Mutating a minibinder against a dinitrogenase iron-molybdenum cofactor biosynthesis domain-containing protein

Target sequence: MKIAVPVKEKSLTSEVDDRFARAAFIAIYDIENETVEFLENEAIQAHGAGPKMVEALSKKGTNILIAKSVGQNAFTAINQTGIKVYLAKDGTAEENIKSVIEGTATELKEPRPSSH

Starting binder: MSEIEIRLRRLIRRIKRKIRKAKNESERKFYRSLLFDATMALARIKQGQGTSEEEVRRLYAALEKQ

A model of the two together, with the target as the first chain:
Amino acid sequence: MKIAVPVKEKSLTSEVDDRFARAAFIAIYDIENETVEFLENEAIQAHGAGPKMVEALSKKGTNILIAKSVGQNAFTAINQTGIKVYLAKDGTAEENIKSVIEGTATELKEPRPSSH
Amino acid sequence: MSEIEIRLRRLIRRIKRKIRKAKNESERKFYRSLLFDATMALARIKQGQGTSEEEVRRLYAALEKQ
């Protein structure tokens, strides 16, 4: 099982980035292998970045995304890939990953735009 | 290799065995959460951040209760 989290730095102790599609990095934690991989977001664009990021996560075999916000286009793409989205809480990536592992995280059933 | 690191590596092996033998999803989630804690503790030791003896004892105690 692979869990993706947008992060501000290349570390599991980094805070969760509230910008899924425009986050500089996405951490992908593999529970079974106890490994982390970091995707760098090379395409920081005004539009189309969300679906492209979802495609990249799908190619990595991602099962779960933890995010504070997910735009409508990204959420549509997520549903088409079968990736489940859980609502991120304030804190580190590792704290949020643990919440998913424990089953205490809330699944996001609809798009959640970022607040200004 | 420190004695705390040796104990954590041994703990991790035991937790992985418990995951393989877990009888239901609730038990599997418990051991996977414990594995995650132990893995993060081991990573901190390897980075020179240290881990308290109390945390190692807590992890072992949690493993024995299930």
């Amino acid at each position: 099982m692979k869990i993706a989290v947008p992060v501000k730095e290349k570390s599991l102790t980094s805070e969760v980035d509230d910008r899924f599609a425009r986050a500089a990095f996405i951490a992908i934690y593999d529970i079974e292998n106890e490994t982390v991989e970091f995707l760098e977001n090379e395409a920081i664009q005004a539009h189309g970045a969300g679906p492209k990021m979802v495609e990249a996560l799908s190619k990595k075999g991602t099962n779960i995304l933890i995010a504070k916000s997910v735009g409508q286009n990204a959420f549509t793409a997520i549903n088409q890939t079968g990736i489940k989205v859980y609502l991120a809480k304030d804190g580190t990536a590792e704290e949020n990953i643990k919440s998913v592992i424990e089953g205490t995280a809330t699944e996001l059933k609809e798009p959640r735009p970022s607040s200004h | 290799m420190s004695e705390i690191e040796i104990r954590l590596r041994r703990l991790i092996r035991r937790i992985k065995r418990k995951i393989r033998k877990a009888k239901n999803e609730s038990e599997r989630k418990f051991y996977r959460s414990l594995l995650f804690d132990a893995t993060m503790a081991l990573a901190r030791i390897k980075q020179g951040q240290g881990t308290s003896e109390e945390e190692v004892r807590r992890l072992y105690a949690a493993l024995e209760k299930q």

Every structure here is a model, so each effect on binding is a prediction and not a measurement.

1. What does Lys29Arg + Phe36Leu + Met40Glu do to the starting binder, our first template? All three sit on its second helix. Lys29 grazes target Ile101, Phe36 lies against target Tyr29, Glu94, Ile97, Lys98 and Ile101, and Met40 rests on target Leu12, Tyr29 and Glu94. Result: computed binding goes down, and the mutant finds no reliable placement. A carboxylate at 40, facing a largely nonpolar patch and an acid, is a plausible culprit, though the mutations are not separated.

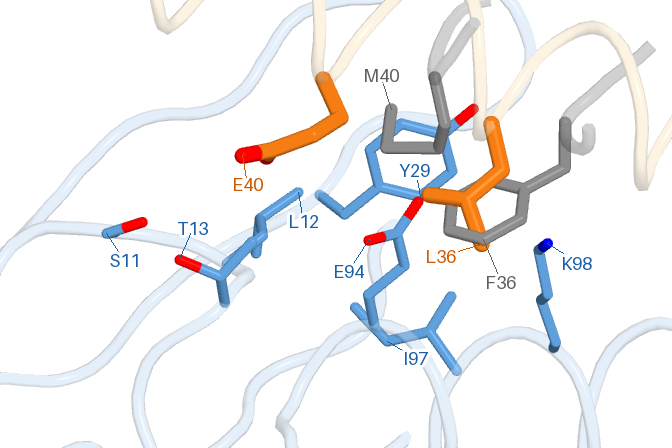
Phe36Leu and Met40Glu near target Leu12, Tyr29, Glu94, Ile97 and Lys98, with old side chains gray, new ones orange and target residues blue. Dashes in these pictures mark polar contacts in a single prediction; the description keeps to bonds found in a majority of the models.

2. Does reversing a charge on the first helix matter? Glu3Arg replaces a residue with no lasting target contact. Result: computed binding is essentially unchanged, and the template stays. Arg3 also makes no steady contact, which probably explains the indifference.

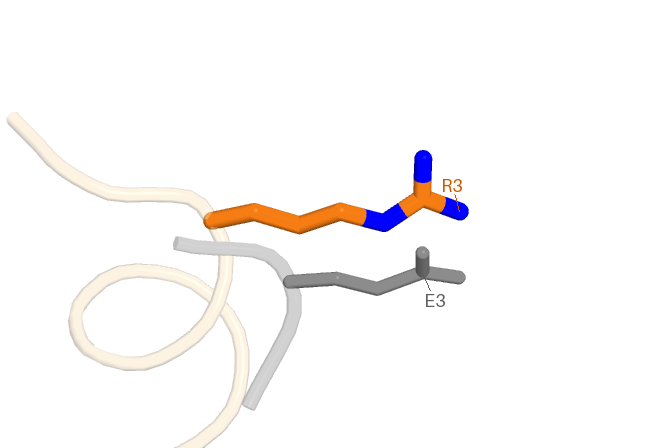
Glu3Arg, with no target residue near enough to draw.

3. What happens with Phe36Ala, which removes the ring lying against target Tyr29 and the helix running from Glu94 to Ile101? Result: the mutation is predicted to boost binding, and this mutant becomes the template. Ala36 packs only against target Ile101, but the binder shifts. Its Ser33 gains a hydrogen bond to target Lys98, Thr39 gains one to target Tyr29, and Met40 reaches target Ile97. The ring may have been keeping its neighbors from settling into place.

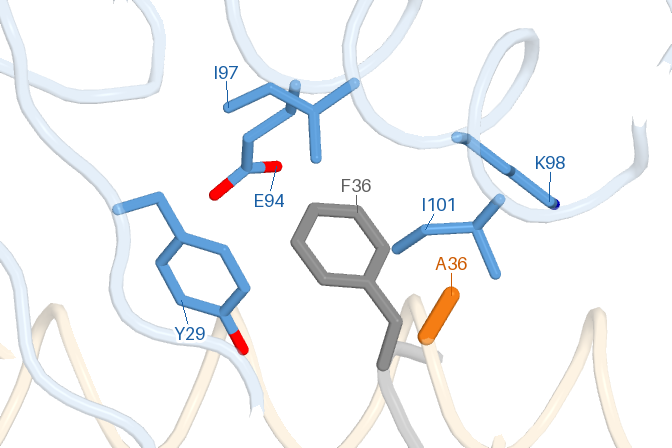
Phe36Ala beside target Tyr29, Glu94, Ile97, Lys98 and Ile101.

4. How does Asp37Asn + Leu42Phe + Lys46Leu fare? Along the second helix, Asp37 forms a salt bridge with target Lys98, Leu42 leans on target Glu34, and Lys46 hydrogen-bonds to the backbone of target Asn33 and Glu34. Result: computed binding goes down sharply, leaving no dependable docked arrangement. Asparagine lacks the charge for a salt bridge and leucine's side chain cannot donate hydrogen bonds, so either could be responsible, as could the larger ring at 42.

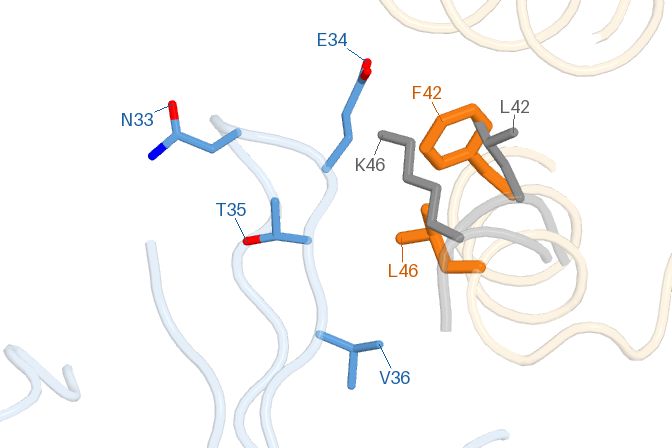
Lys46Leu and Leu42Phe near target Asn33, Glu34, Thr35 and Val36.

5. What about Arg28Phe + Arg32Gln + Gln47Ser? Binder Arg28 has no persistent partner, Arg32 brushes target Ile101, and Gln47 packs against target Val36 and Phe38. Result: computed binding goes up, and all three mutations enter the template. Phe28 makes no steady contact, Gln32 lightly touches target Ile101 and Glu102, and Ser47 just reaches target Val36. These sparse contacts do not explain the gain, and no single mutation can be credited.

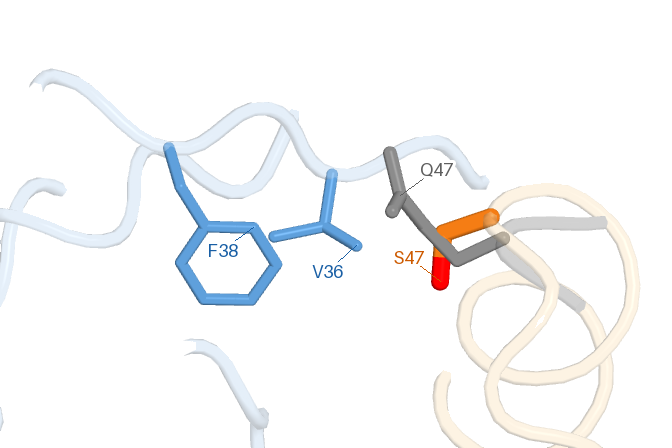
Gln47Ser beside target Val36 and Phe38.

6. Where does Met40Trp + Leu42Val + Gln49Tyr lead? Binder Met40 now nestles among target Leu12, Tyr29, Glu94, Ile97 and Lys98. Leu42 lies on target Glu34, and Gln49, in the loop after the second helix, on target Ser11 and Phe38. Result: this set is predicted to diminish binding greatly, and the complex cannot be modeled with confidence. Rigid tryptophan may not fit where flexible methionine does, but the other mutations could contribute.

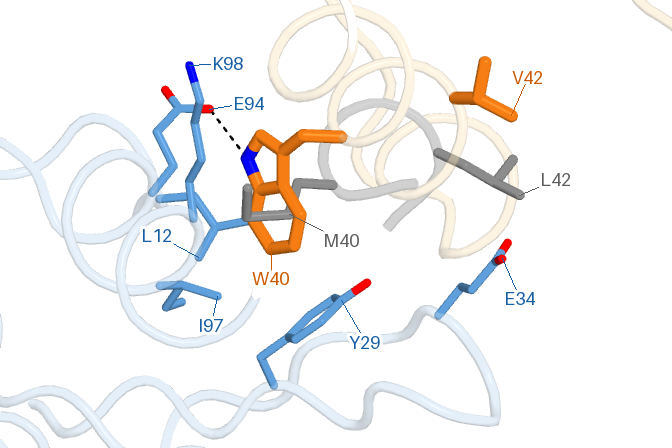
Met40Trp and Leu42Val near target Leu12, Tyr29, Glu34, Glu94, Ile97 and Lys98.

7. Leu42 rests against target Glu34, so what follows from placing a positive charge there with Leu42Lys? Result: computed binding holds about level, and the template keeps leucine. Lys42 preserves the packing and adds a salt bridge to that glutamate, while binder Ala43 gains contact with target Val36. However, binder Lys46 loses its hydrogen bonds to the backbone of target Asn33 and Glu34. The gains and losses may simply cancel.

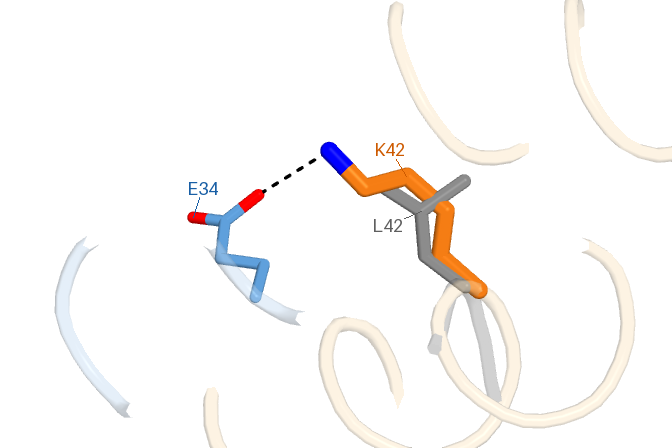
Leu42Lys next to target Glu34.

8. What is the effect of Gln32Arg + Asp37Ser + Leu42Pro? Binder Gln32 skims target Ile101 and Glu102, Asp37 pairs with target Lys98, and Leu42 contacts target Glu34. Result: down goes computed binding, by a wide margin, with no trustworthy binding position. Serine gives up the salt bridge, and proline tends to break a helix because it lacks a backbone NH. Either might be enough.

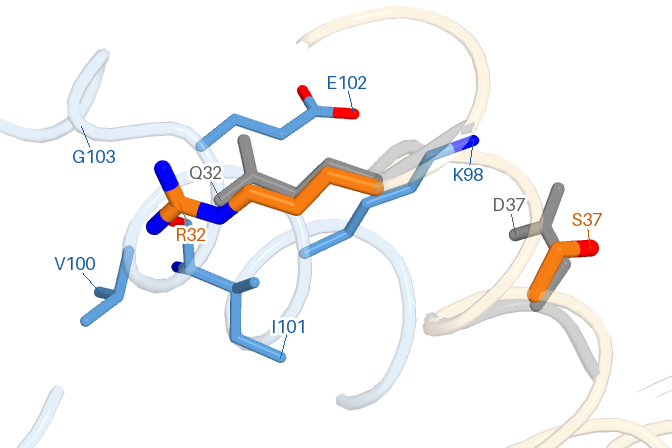
Asp37Ser and Gln32Arg, overlaid on the template's pose, near target Lys98, Val100, Ile101, Glu102 and Gly103.

9. What does Asp37Gly do on its own? The aspartate both packs against target Lys98 and pairs with its charge. Result: this single mutation is predicted to diminish binding severely, and no convincing complex emerges. Position 37 is therefore sensitive by itself. Losing the salt bridge is the likely reason, although glycine may also loosen the helix.

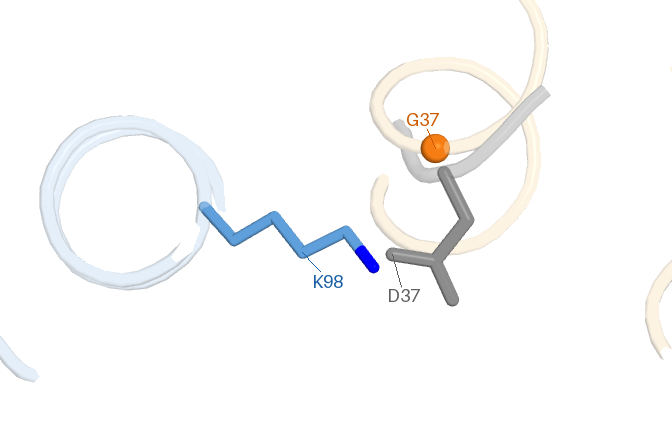
Asp37Gly opposite target Lys98.

10. And Ile12Leu + Ala36Val + Asp37Glu, each a modest chemical step? Ile12, on the binder's first helix, grazes target Glu34. Ala36 sits lightly against target Lys98 and Ile101, and Asp37 bridges to that lysine. Result: computed binding goes down steeply, and the binder's position becomes uncertain. Keeping a negative charge at 37 is thus no guarantee. Glutamate may be too long, or valine may crowd the space at 36, but the effects cannot be untangled.

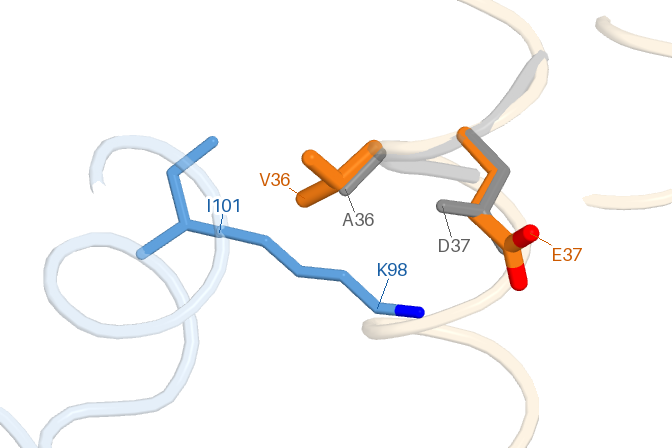
Ala36Val and Asp37Glu, superimposed on the template's pose, by target Lys98 and Ile101.

11. How does Asp37Tyr compare, offering target Lys98 an aromatic ring in place of its carboxylate partner? Result: a large loss of binding is predicted, again without a credible pose. Lysine can pack against rings, but tyrosine is no substitute here. Tiny glycine and bulky tyrosine share this outcome, which suggests that the short acidic side chain is what matters.

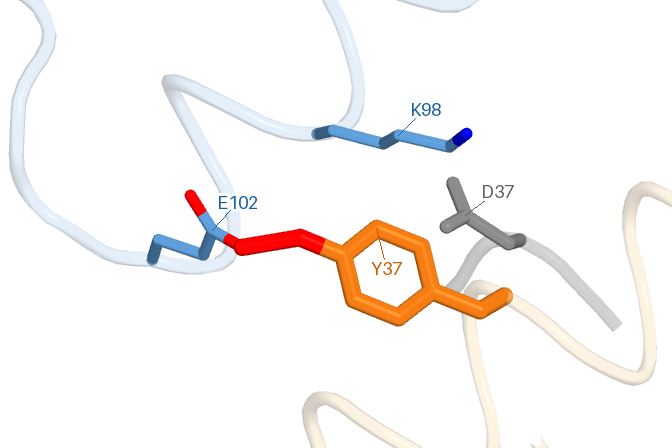
Asp37Tyr near target Lys98 and Glu102.

12. What comes of Thr39Gly, in the middle of the second helix? Thr39 hydrogen-bonds to target Tyr29 and packs against target Glu34. Result: computed binding goes up, making this the new template. The backbone of Gly39 and that of Met40 now hydrogen-bond to target Tyr29. Binder Ala36 settles onto target Ile101, and Ala43 onto target Val36. Glycine usually costs helix stability, but here it seems to let the tyrosine approach the main chain.

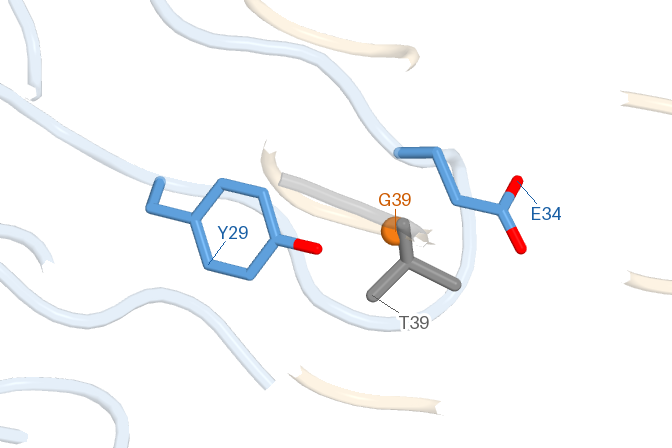
Thr39Gly beside target Tyr29 and Glu34.

13. What happens with Lys29Arg + Lys46Arg + Gln49Trp? Binder Lys29 has no steady partner, while Lys46 bonds to the backbone of target Asn33 and Glu34. Gln49 hydrogen-bonds to target Ser11 and the backbone of target Lys10 and Leu12, and also packs on target Phe38. Result: the combination is predicted to diminish binding heavily, and no well-defined complex is found. Tryptophan probably cannot reproduce glutamine's amide network, and arginine's broad tip may fit poorly at 46. Neither is tested separately.

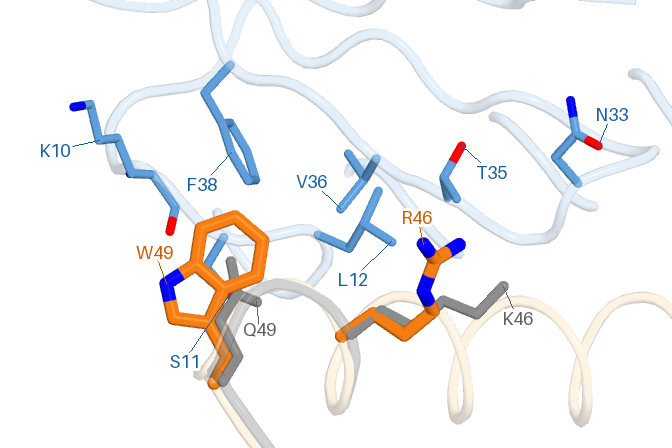
Gln49Trp and Lys46Arg, laid onto the template's pose, near target Lys10, Ser11, Leu12, Asn33, Val36 and Phe38.

14. What if Lys46Ile alone puts a branched hydrocarbon in place of the amine that bonds to the backbone of target Asn33 and Glu34? Result: computed binding goes down substantially. Ile46 only brushes target Glu34 and Thr35, and binder Gln49 loses its bond to the backbone of target Lys10. New packing, of binder Ile12 on target Glu34 and Met40 on target Lys98, does not compensate. This stretch of backbone appears to need a well-placed hydrogen-bond donor.

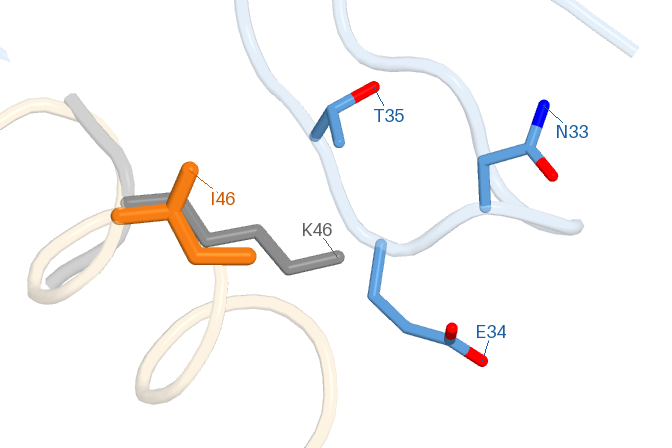
Lys46Ile near target Asn33, Glu34 and Thr35.

15. Binder Ile12 makes only glancing contact with target Glu34, so how does the polar swap Ile12Gln turn out? Result: it is predicted to diminish binding strongly. Gln12 does hydrogen-bond to that glutamate, but binder Lys16 loses its salt bridge to it, and Gln49 no longer packs on target Phe38. The new bond may displace a more valuable one, or isoleucine may help hold the binder's helices together.

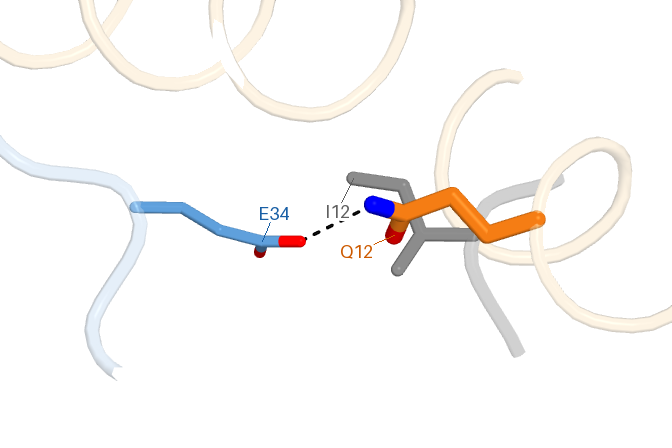
Ile12Gln next to target Glu34.

16. How does Ser33Tyr + Leu42Lys + Ala43Leu fare? Binder Ser33 hydrogen-bonds to target Lys98 and Glu102, Leu42 rests on target Glu34, and Ala43 fits against target Tyr29, Thr35 and Val36. Result: computed binding goes down. Tyr33 trades the hydrogen bonds for packing on target Ile101 and Glu102, Lys42 forms a salt bridge with target Glu34, and Leu43 reaches that glutamate too. Despite some new contacts elsewhere, binder Gly39 loses its bond to target Tyr29, and Gln32 and Arg44 lose packing. Since Leu42Lys was neutral on an earlier template, the added bulk at 33 or 43 is the likelier cause.

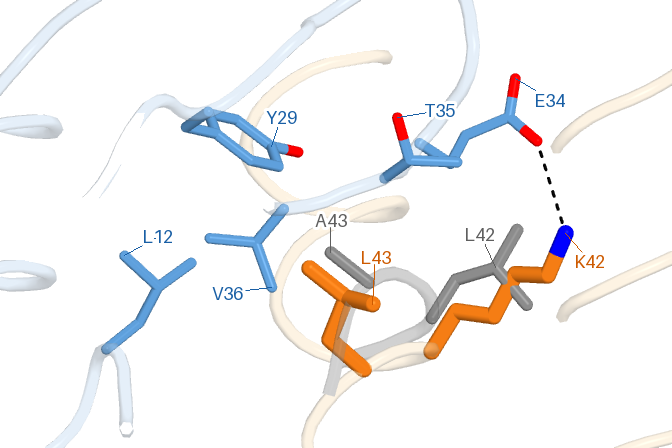
Ala43Leu and Leu42Lys near target Leu12, Tyr29, Glu34, Thr35 and Val36.

17. What does Ile12Leu + Met40Phe + Ala43Tyr bring? Binder Ile12 skims target Glu34. Met40 packs among target Leu12, Tyr29, Glu94 and Ile97, with a backbone bond to the tyrosine, and Ala43 meets target Tyr29, Thr35 and Val36. Result: computed binding goes down a long way. Binder Leu12 packs on target Glu34, Phe40 extends to target Lys98, and Tyr43 lies against target Leu12, Val36 and Phe38. Yet both backbone bonds to target Tyr29 vanish, along with packing by binder Ala36 and Leu42. The rings may prop the helix away from the target, though no mutation is isolated.

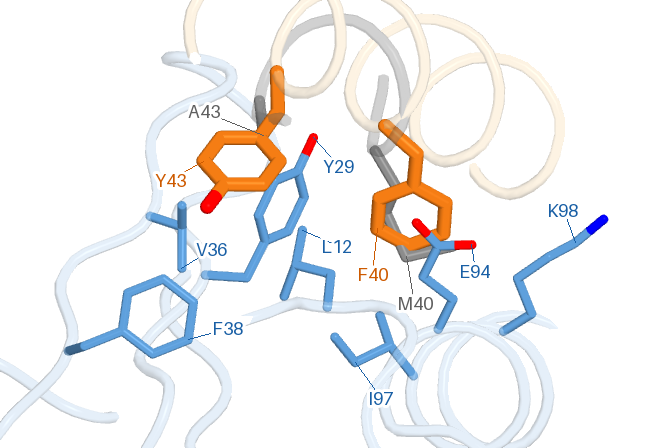
Met40Phe and Ala43Tyr among target Leu12, Tyr29, Val36, Phe38, Glu94, Ile97 and Lys98.

The best design overall is mutant 12, carrying Arg28Phe + Arg32Gln + Phe36Ala + Thr39Gly + Gln47Ser. Its interface is modeled with confidence, and its computed binding is far above that of the starting binder.

Final binder: MSEIEIRLRRLIRRIKRKIRKAKNESEFKFYQSLLADAGMALARIKSGQGTSEEEVRRLYAALEKQ

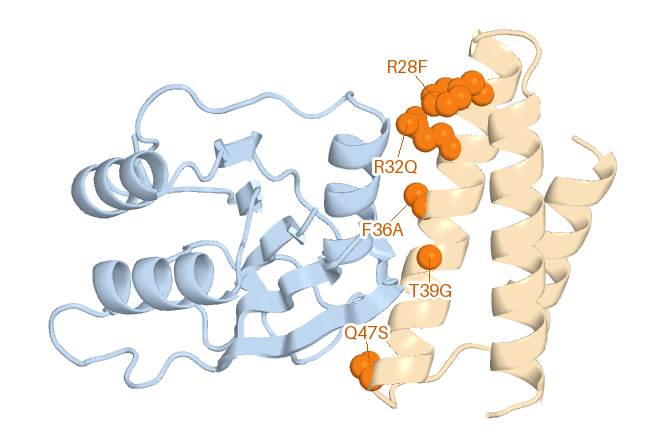
The whole final complex, with the target pale blue, the binder pale orange and side chains that differ from the start as orange spheres.

What, then, does this target want? The predictions favor a helix that lies close against it, with small residues on the contact face: alanine at binder position 36 against target Ile101, glycine at 39 beside target Tyr29 and, less certainly, alanine at 43. Among them, flexible Met40 fills the patch formed by target Leu12, Tyr29, Glu94 and Ile97.

Around that center, the predictions favor precisely placed polar groups. The clearest cases are binder Asp37, paired with target Lys98, and Lys46, bonded to the backbone of target Asn33 and Glu34. The model also has binder Ser33 bonding to target Lys98 and Glu102, Gln49 bonding to the target loop from Lys10 to Leu12, and salt bridges from binder Lys16 to target Glu34 and Arg44 to target Glu94. Binder position 42 accepts leucine or lysine, while 12 is best left as isoleucine.

The changes to avoid are replacing Asp37 or Lys46, restoring a ring at 36 and, judging from combined mutations only, adding bulk at 40, 43 or 49. A new contact is expected to help only when it does not cost the ones already in place.